The target is a CENP-V/GFA domain-containing protein from Hypocreales.

Target sequence: MATLAEGIPTLTGSCLCGSIKYQVTFPEESQWPPPSSACQCKMCRKFTASLIAQFLAIKIAMLTPEFSTFDTFREYESSVGVFRGFCIACGSSLSWRSLSFPDVVDIFIGTLDEKWLTENAYGTAKILATPNGFQAWLRHAIADVTNRLEGGVKYLGGATMEETL

Starting minibinder: GKIVELEFKGKTFRPKLPYNPALIVQDILMEFADDGIPLTEEEAEELTREVLKAAGKTDVTEEEIKRVAKRYLGNANR

Predicted structure:
Amino acid sequence: MATLAEGIPTLTGSCLCGSIKYQVTFPEESQWPPPSSACQCKMCRKFTASLIAQFLAIKIAMLTPEFSTFDTFREYESSVGVFRGFCIACGSSLSWRSLSFPDVVDIFIGTLDEKWLTENAYGTAKILATPNGFQAWLRHAIADVTNRLEGGVKYLGGATMEETL
Amino acid sequence: GKIVELEFKGKTFRPKLPYNPALIVQDILMEFADDGIPLTEEEAEELTREVLKAAGKTDVTEEEIKRVAKRYLGNANR
Repeated sequence: MATLAEGIPTLTGSCLCGSIKYQVTFPEESQWPPPSSACQCKMCRKFTASLIAQFLAIKIAMLTPEFSTFDTFREYESSVGVFRGFCIACGSSLSWRSLSFPDVVDIFIGTLDEKWLTENAYGTAKILATPNGFQAWLRHAIADVTNRLEGGVKYLGGATMEETL
Repeated sequence: GKIVELEFKGKTFRPKLPYNPALIVQDILMEFADDGIPLTEEEAEELTREVLKAAGKTDVTEEEIKRVAKRYLGNANR
């Protein structure tokens, strides 16, 4: 379990233009850190324009405000009941959610404020950036480039399948 | 979670049924595309029916199955 010098942080983040701003709270110590996962499927790559999509699984009750309250927030339904959220003003990819898990939203780690990343407030950066949930679609990984993240349950394909590495 | 074994076009998959059937179908179609195994729209429809049957989903219309299978196959092949 990760330990912080100053207790449990309230995370903050935004889209590039700032029209969508959010906070994530952790009311109980056991909820920190949130599950952190990675995916290299072609859909995640196209949606995030990145080789590895990394995201935090956040209970919607811990997120303030809900993304749907923002005029610039929109979703693309990429598969039935699967929604990929973004800002229509600046194009930032923010979120992924499925109706199978209606109480959870995945939030892309790159939308967190730099306070929690490069500035490493309360020692959060390594904790948030190191998978502890899963790494999916490693069959797409680029050898010696995108296959170097340690941690989490590793899948050649989707986390929807039993077989792990 | 319940895990089943599903065989389709000579490949075996072990999906976790608590997951959304649409996610399972999308993932399987991406594996076929990765392997260079061409699937027809009819084959994608059949895969969708097999996954829905395994998940106990019996109330999805043929029109919906055809529409979503075509979309998922397109996603997998782009």

Nothing here is measured in a laboratory: every structure and every effect on binding is a computed prediction.

Under Tyr19Phe, in a binder loop, the interface with the target is predicted to become much weaker. Tyr19 rests against the target's Phe101, Ala159 and Thr160, whereas the variant cannot be placed reliably on the target. Phenylalanine lacks only the hydroxyl, and since that group shows no hydrogen bond to the target, the contacts leave the loss unexplained.

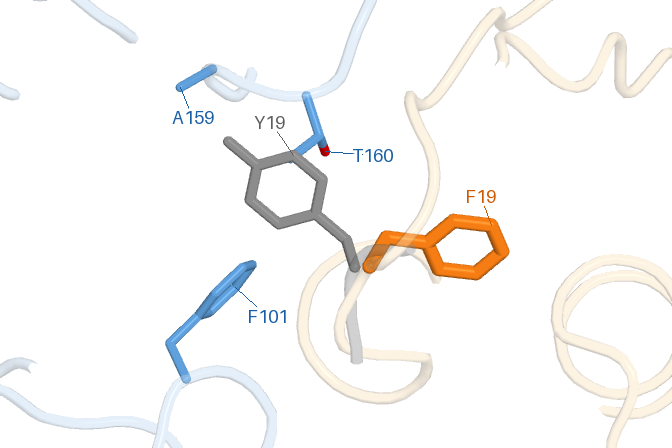
Tyr19Phe beside the target's Phe101, Ala159 and Thr160, with the old side chain gray, the new one orange and target residues blue. Each close-up shows one of several predicted models, with close polar atoms joined by dashes; the description keeps to bonds found in a majority of the models.

As far as predicted binding goes, Met30Ala, in the binder's first helix, is strongly detrimental. Met30 lies against the target's Lys42, Met43 and Trp137; with alanine, no trustworthy binding mode emerges. A long, flexible, nonpolar side chain can mould itself to such neighbours, and a lone methyl group probably leaves the space unfilled.

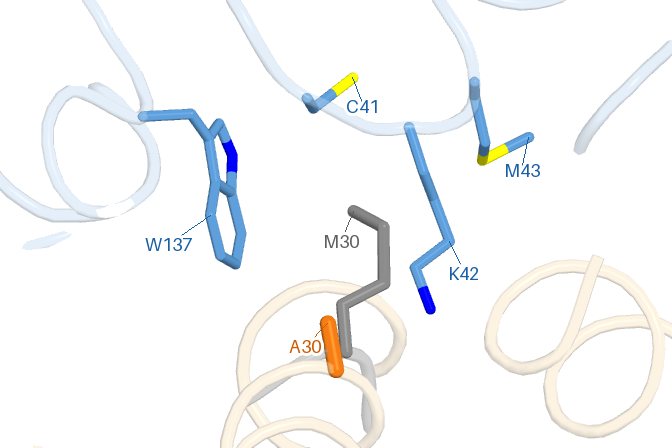
Met30Ala, overlaid on the earlier design's pose, with the target's Lys42, Met43 and Trp137.

The computed effect of Ile3Met, near the binder's N-terminus, is neutral. Either side chain touches the target's Glu162. Nearby, the binder's Phe13 replaces Pro15 against target Met161, while its Lys16 gains contact with Ala159 and loses a hydrogen bond to the Met161 backbone. These small exchanges seem to cancel, and the working design, the best so far, remains the starting sequence.

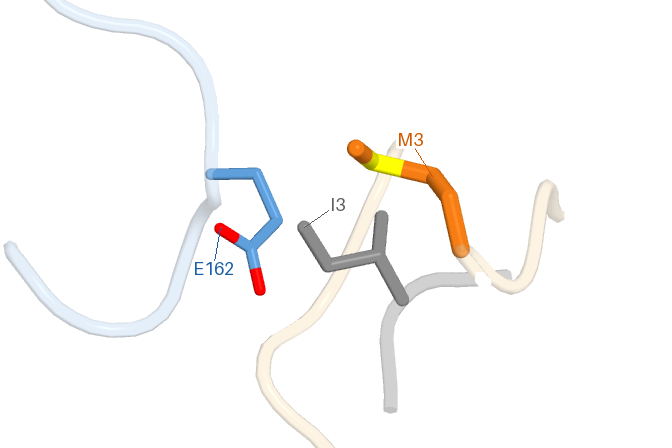
Ile3Met next to the target's Glu162.

With Gln26Arg, in the first helix, the interface is expected to weaken greatly. Gln26 touches the target's Met43 and hydrogen-bonds to Ser79. Arginine keeps the Met43 contact, but gives up the hydrogen bond and brings its positive charge close to the target's Arg84. Repulsion and the lost bond plausibly both contribute.

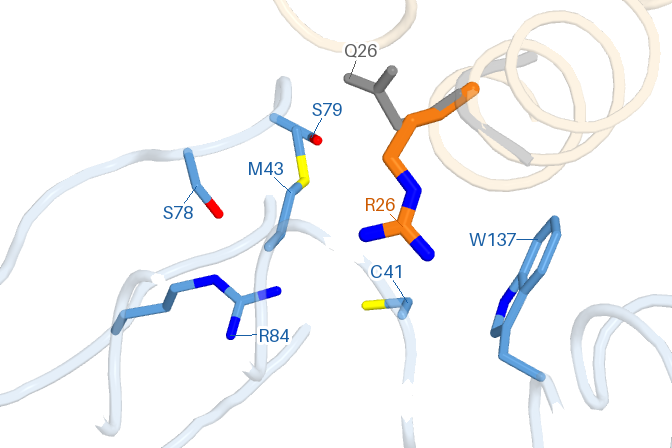
Gln26Arg among the target's Met43, Ser79 and Arg84.

For modelled binding, Asp35Trp, further along that helix, is very harmful. Asp35 forms a salt bridge with the target's Arg139, and the tryptophan variant finds no dependable position on the target. The likely cause is that a bulky, uncharged ring replaces a small carboxylate well matched to arginine.

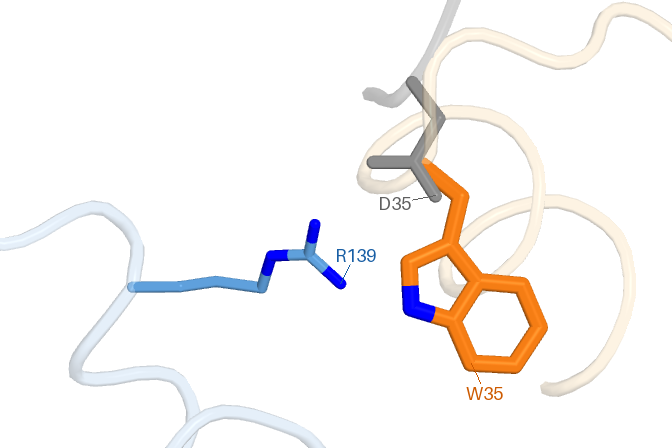
Asp35Trp, overlaid on the earlier design's pose, near the target's Arg139.

Judged against the working design, Asn75Tyr, in the binder's third helix, makes no appreciable difference to predicted binding. Both residues touch the target's Met43. Asparagine hydrogen-bonds to the backbone of target Ser78, while tyrosine bonds to target Tyr76 instead, and the binder's Met30 gains contact with His140. One polar link apparently substitutes for another, and Asn75 stays.

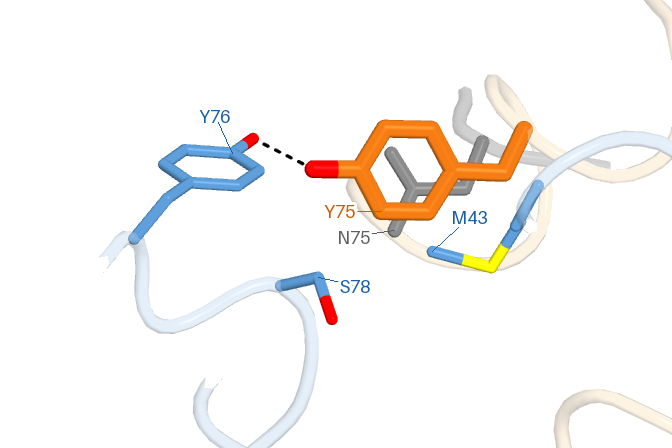
Asn75Tyr with the target's Met43, Tyr76 and Ser78.

Under Pro18Glu, in the binder loop before the first helix, the modelled interface becomes stronger. Proline only grazes the target's Ser100, and glutamate only grazes Ser100 and Phe101, while the binder's Lys16 loses its hydrogen bond to the Met161 backbone. These contacts do not account for the gain, though removing proline's rigid ring may let the loop settle better. Glu18 enters the working design.

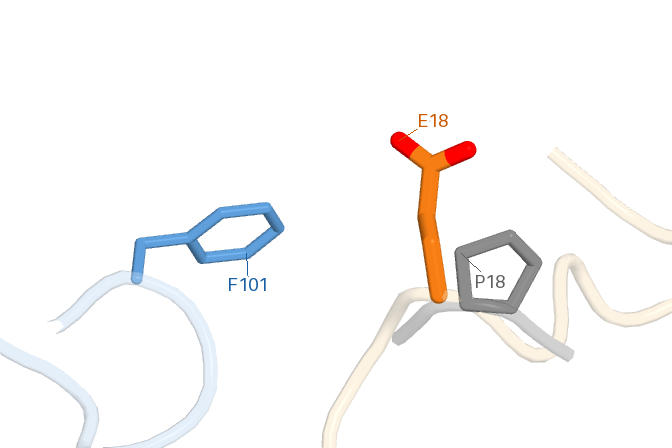
Pro18Glu beside the target's Phe101.

In terms of expected binding, Arg14His, in a binder loop, is neutral. Arg14 lies against the target's Glu162, forming a salt bridge and a backbone-to-backbone hydrogen bond. Histidine keeps the backbone bond and trades the other contacts for a hydrogen bond and packing with Glu163. The backbone pairing, available to either residue, may be what matters most. Arg14 is retained.

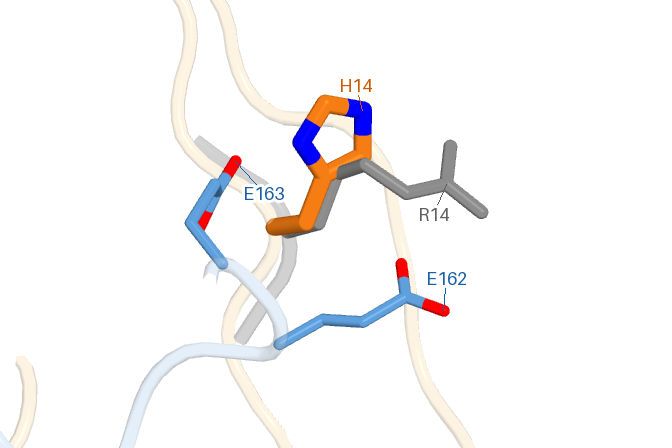
Arg14His with the target's Glu162 and Glu163.

The effect of Tyr19Phe, now made alongside Glu18, is a reduction in predicted binding. The ring still meets the target's Phe101, Ala159 and Thr160. However, the binder's Asn20 loses its hydrogen bond to the Val80 backbone, and its Met30 loses contact with Lys42. The hydroxyl may therefore help indirectly, by influencing how the binder sits.

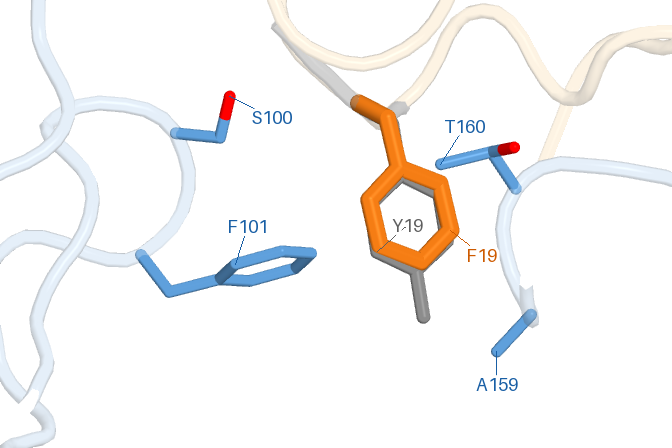
Tyr19Phe with the target's Ser100, Phe101, Ala159 and Thr160.

With Arg71Phe, in the third helix, the interface is computed to become weaker. Arg71 touches the target's Ser78 and hydrogen-bonds to the backbone of Glu77. Phenylalanine lies against Ser78 and Ser79 but cannot donate a hydrogen bond. This polar stretch of target strand seems better served by a donor than by a nonpolar ring.

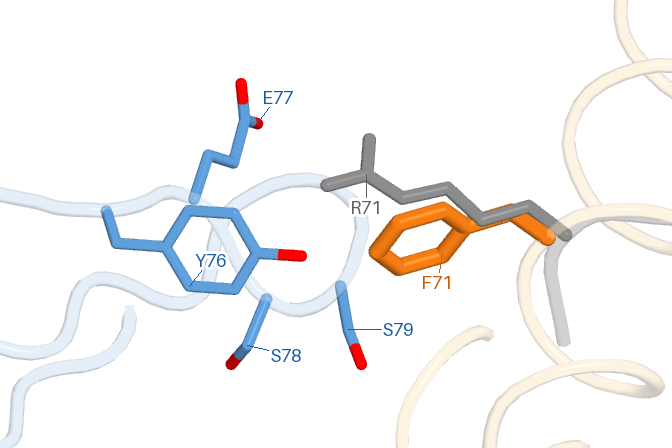
Arg71Phe along the target's Glu77, Ser78 and Ser79.

As for predicted binding, Leu23Glu, in the first helix, is severely detrimental. Leu23 nestles against the target's Val82 and Trp96. Glutamate keeps Val82 and forms hydrogen bonds to Ser98 and Ser100, but loses Trp96, and the binder's Asn20 lets go of the Val80 backbone. The new bonds probably cannot repay the cost of stripping water from a charge in a hydrophobic site.

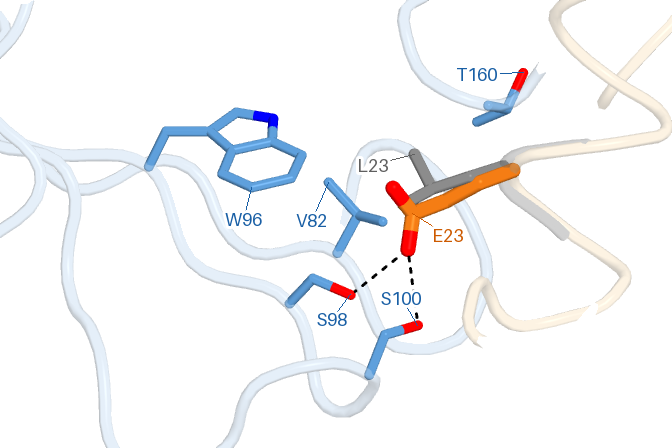
Leu23Glu among the target's Val82, Trp96, Ser98 and Ser100.

Relative to the working design, Glu31Gly, also in the first helix, brings a large fall in expected binding. Glu31 rests on the target's Trp137 and forms a salt bridge with Arg139, while glycine hardly reaches either. New contacts from the binder's Asp27 to target Thr160, and from its Arg71 to target Tyr76, do not compensate. Besides removing packing and charge, glycine may loosen the helix.

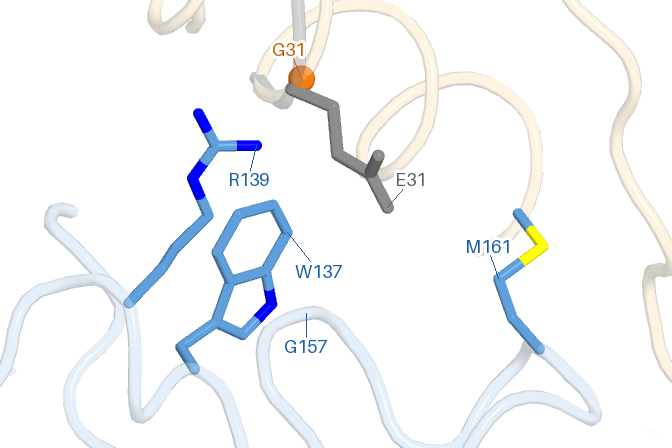
Glu31Gly near the target's Trp137 and Arg139.

Under Tyr72Ser, in the third helix, the interface is predicted to grow stronger. Tyr72 touches the target's Ser79 and hydrogen-bonds to the Val80 backbone, whereas serine makes no lasting contact. Elsewhere, the binder's Asp27 gains packing with Thr160, its Arg67 reaches Val80, and its Met30 replaces Asp34 in lying against His140. Removing the large ring may let the helices seat better, so a residue that makes contacts is not necessarily helping. Ser72 joins Glu18 in the working design.

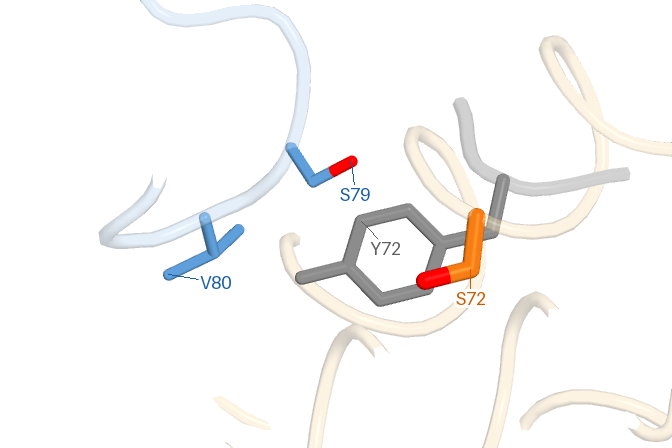
Tyr72Ser near the target's Ser79 and Val80.

Where modelled binding is concerned, Tyr19Phe on this Glu18 and Ser72 background is highly detrimental. Phenylalanine no longer holds tyrosine's contacts with the target's Phe101, Ala159 and Thr160. The binder's Asp27 also loses its packing with Thr160, and its Asp35 the salt bridge with Arg139. Tyrosine is thus preferred in every background tried, although the role of its hydroxyl remains uncertain.

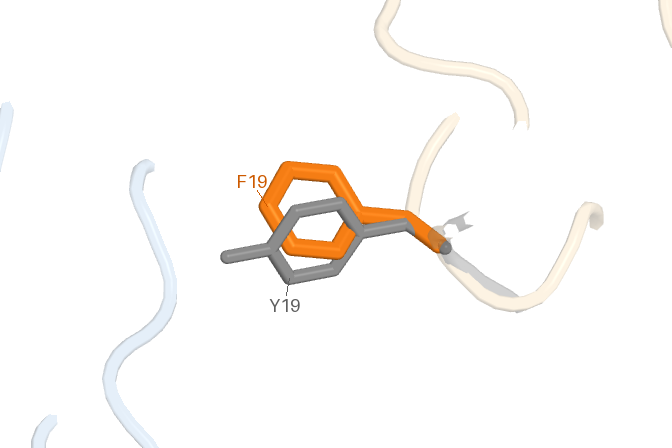
Tyr19Phe, with the old binder overlaid on the new pose and no target residue near enough to draw.

The computed effect of Thr40Ser, in a binder loop, is a reduction in binding. Neither residue makes a persistent contact with the target, so the interface offers no explanation. Threonine's extra methyl group might support the binder's own fold.

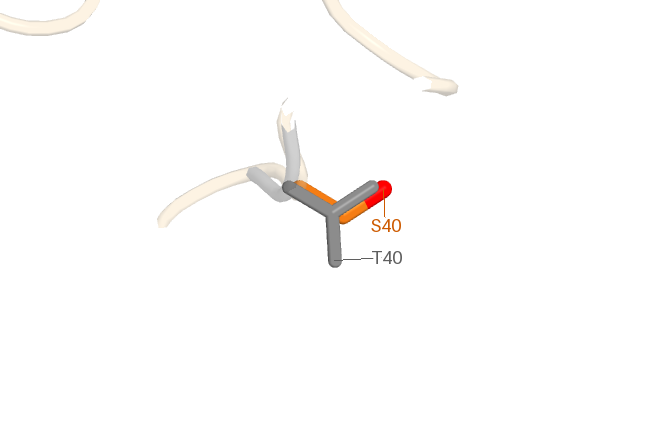
Thr40Ser, with no target residue near enough to draw.

With Leu23Arg, in the first helix, the interface is expected to become far weaker. Arginine keeps leucine's contact with the target's Trp96 and reaches Thr160, but loses Val82. The binder's Met30 also leaves His140, and the backbone of its Arg78 loses a hydrogen bond to target Lys42. Since both glutamate and arginine fare badly here, the site appears to need a nonpolar side chain.

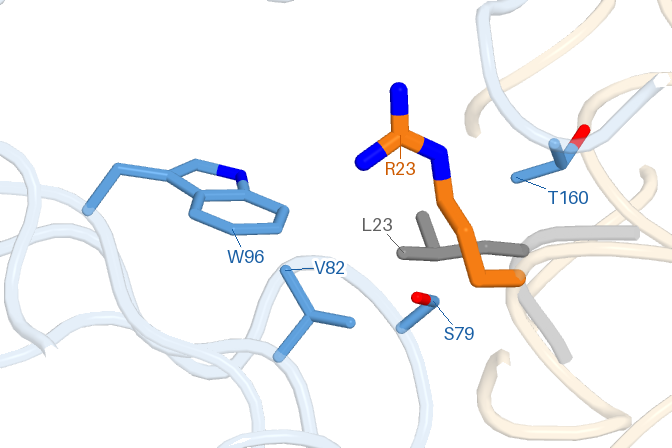
Leu23Arg among the target's Val82, Trp96 and Thr160.

For predicted binding, Asn20Gln, just before the first helix, is unfavorable. Asn20 links two parts of the target, hydrogen-bonding to the Val80 backbone and, through its own backbone, to Ser100. Glutamine keeps the latter bond and adds a further bond and packing with Ser100, but loses Val80. One extra methylene probably carries the amide past the position that bridges both.

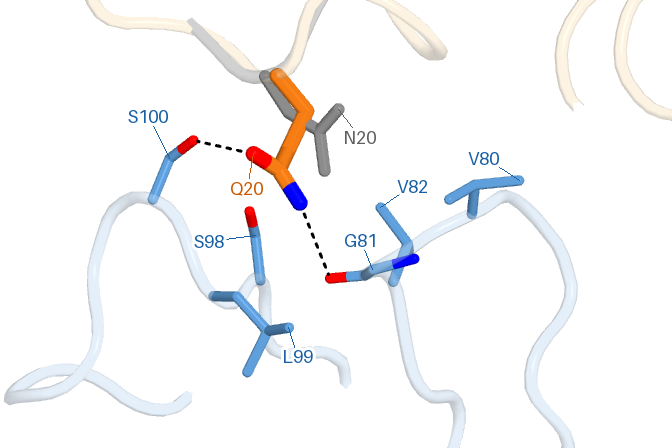
Asn20Gln with the target's Val80 and Ser100.

The best design overall carries Pro18Glu and Tyr72Ser. Its interface is modelled with confidence, and it is predicted to bind far better than the starting design.

Final sequence: GKIVELEFKGKTFRPKLEYNPALIVQDILMEFADDGIPLTEEEAEELTREVLKAAGKTDVTEEEIKRVAKRSLGNANR

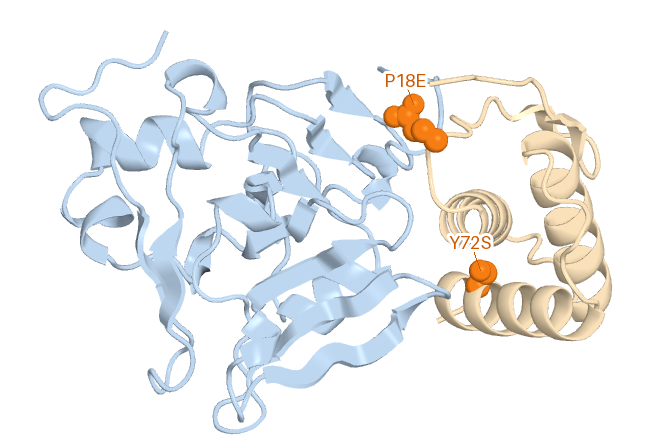
The whole final complex, with the target pale blue, the binder pale orange and the side chains that differ from the start as orange spheres.

The predictions favor a binder whose first helix carries the interface. It needs nonpolar side chains such as Leu23, against the target's Val82 and Trp96, and Met30, against Lys42, Met43 and Trp137. Acidic residues at binder positions 31 and 35 suit the target's Arg139, and a neutral hydrogen-bonding residue at 26 suits Ser79.

In the preceding binder loop, the predictions favor glutamate over proline at 18, tyrosine at 19 and the short amide of asparagine at 20. The third helix does better with a hydrogen-bond donor at 71 and a small serine at 72. Binder positions 3, 14 and 75 tolerate the alternatives tried, while Thr40 is best kept despite having no lasting target contact.

The changes to avoid, by the same predictions, are charge at binder position 23, positive charge near the target's Arg84, trimming the side chains at 30 or 31, removing the acids that face Arg139, and dropping the hydroxyl of the binder's Tyr19.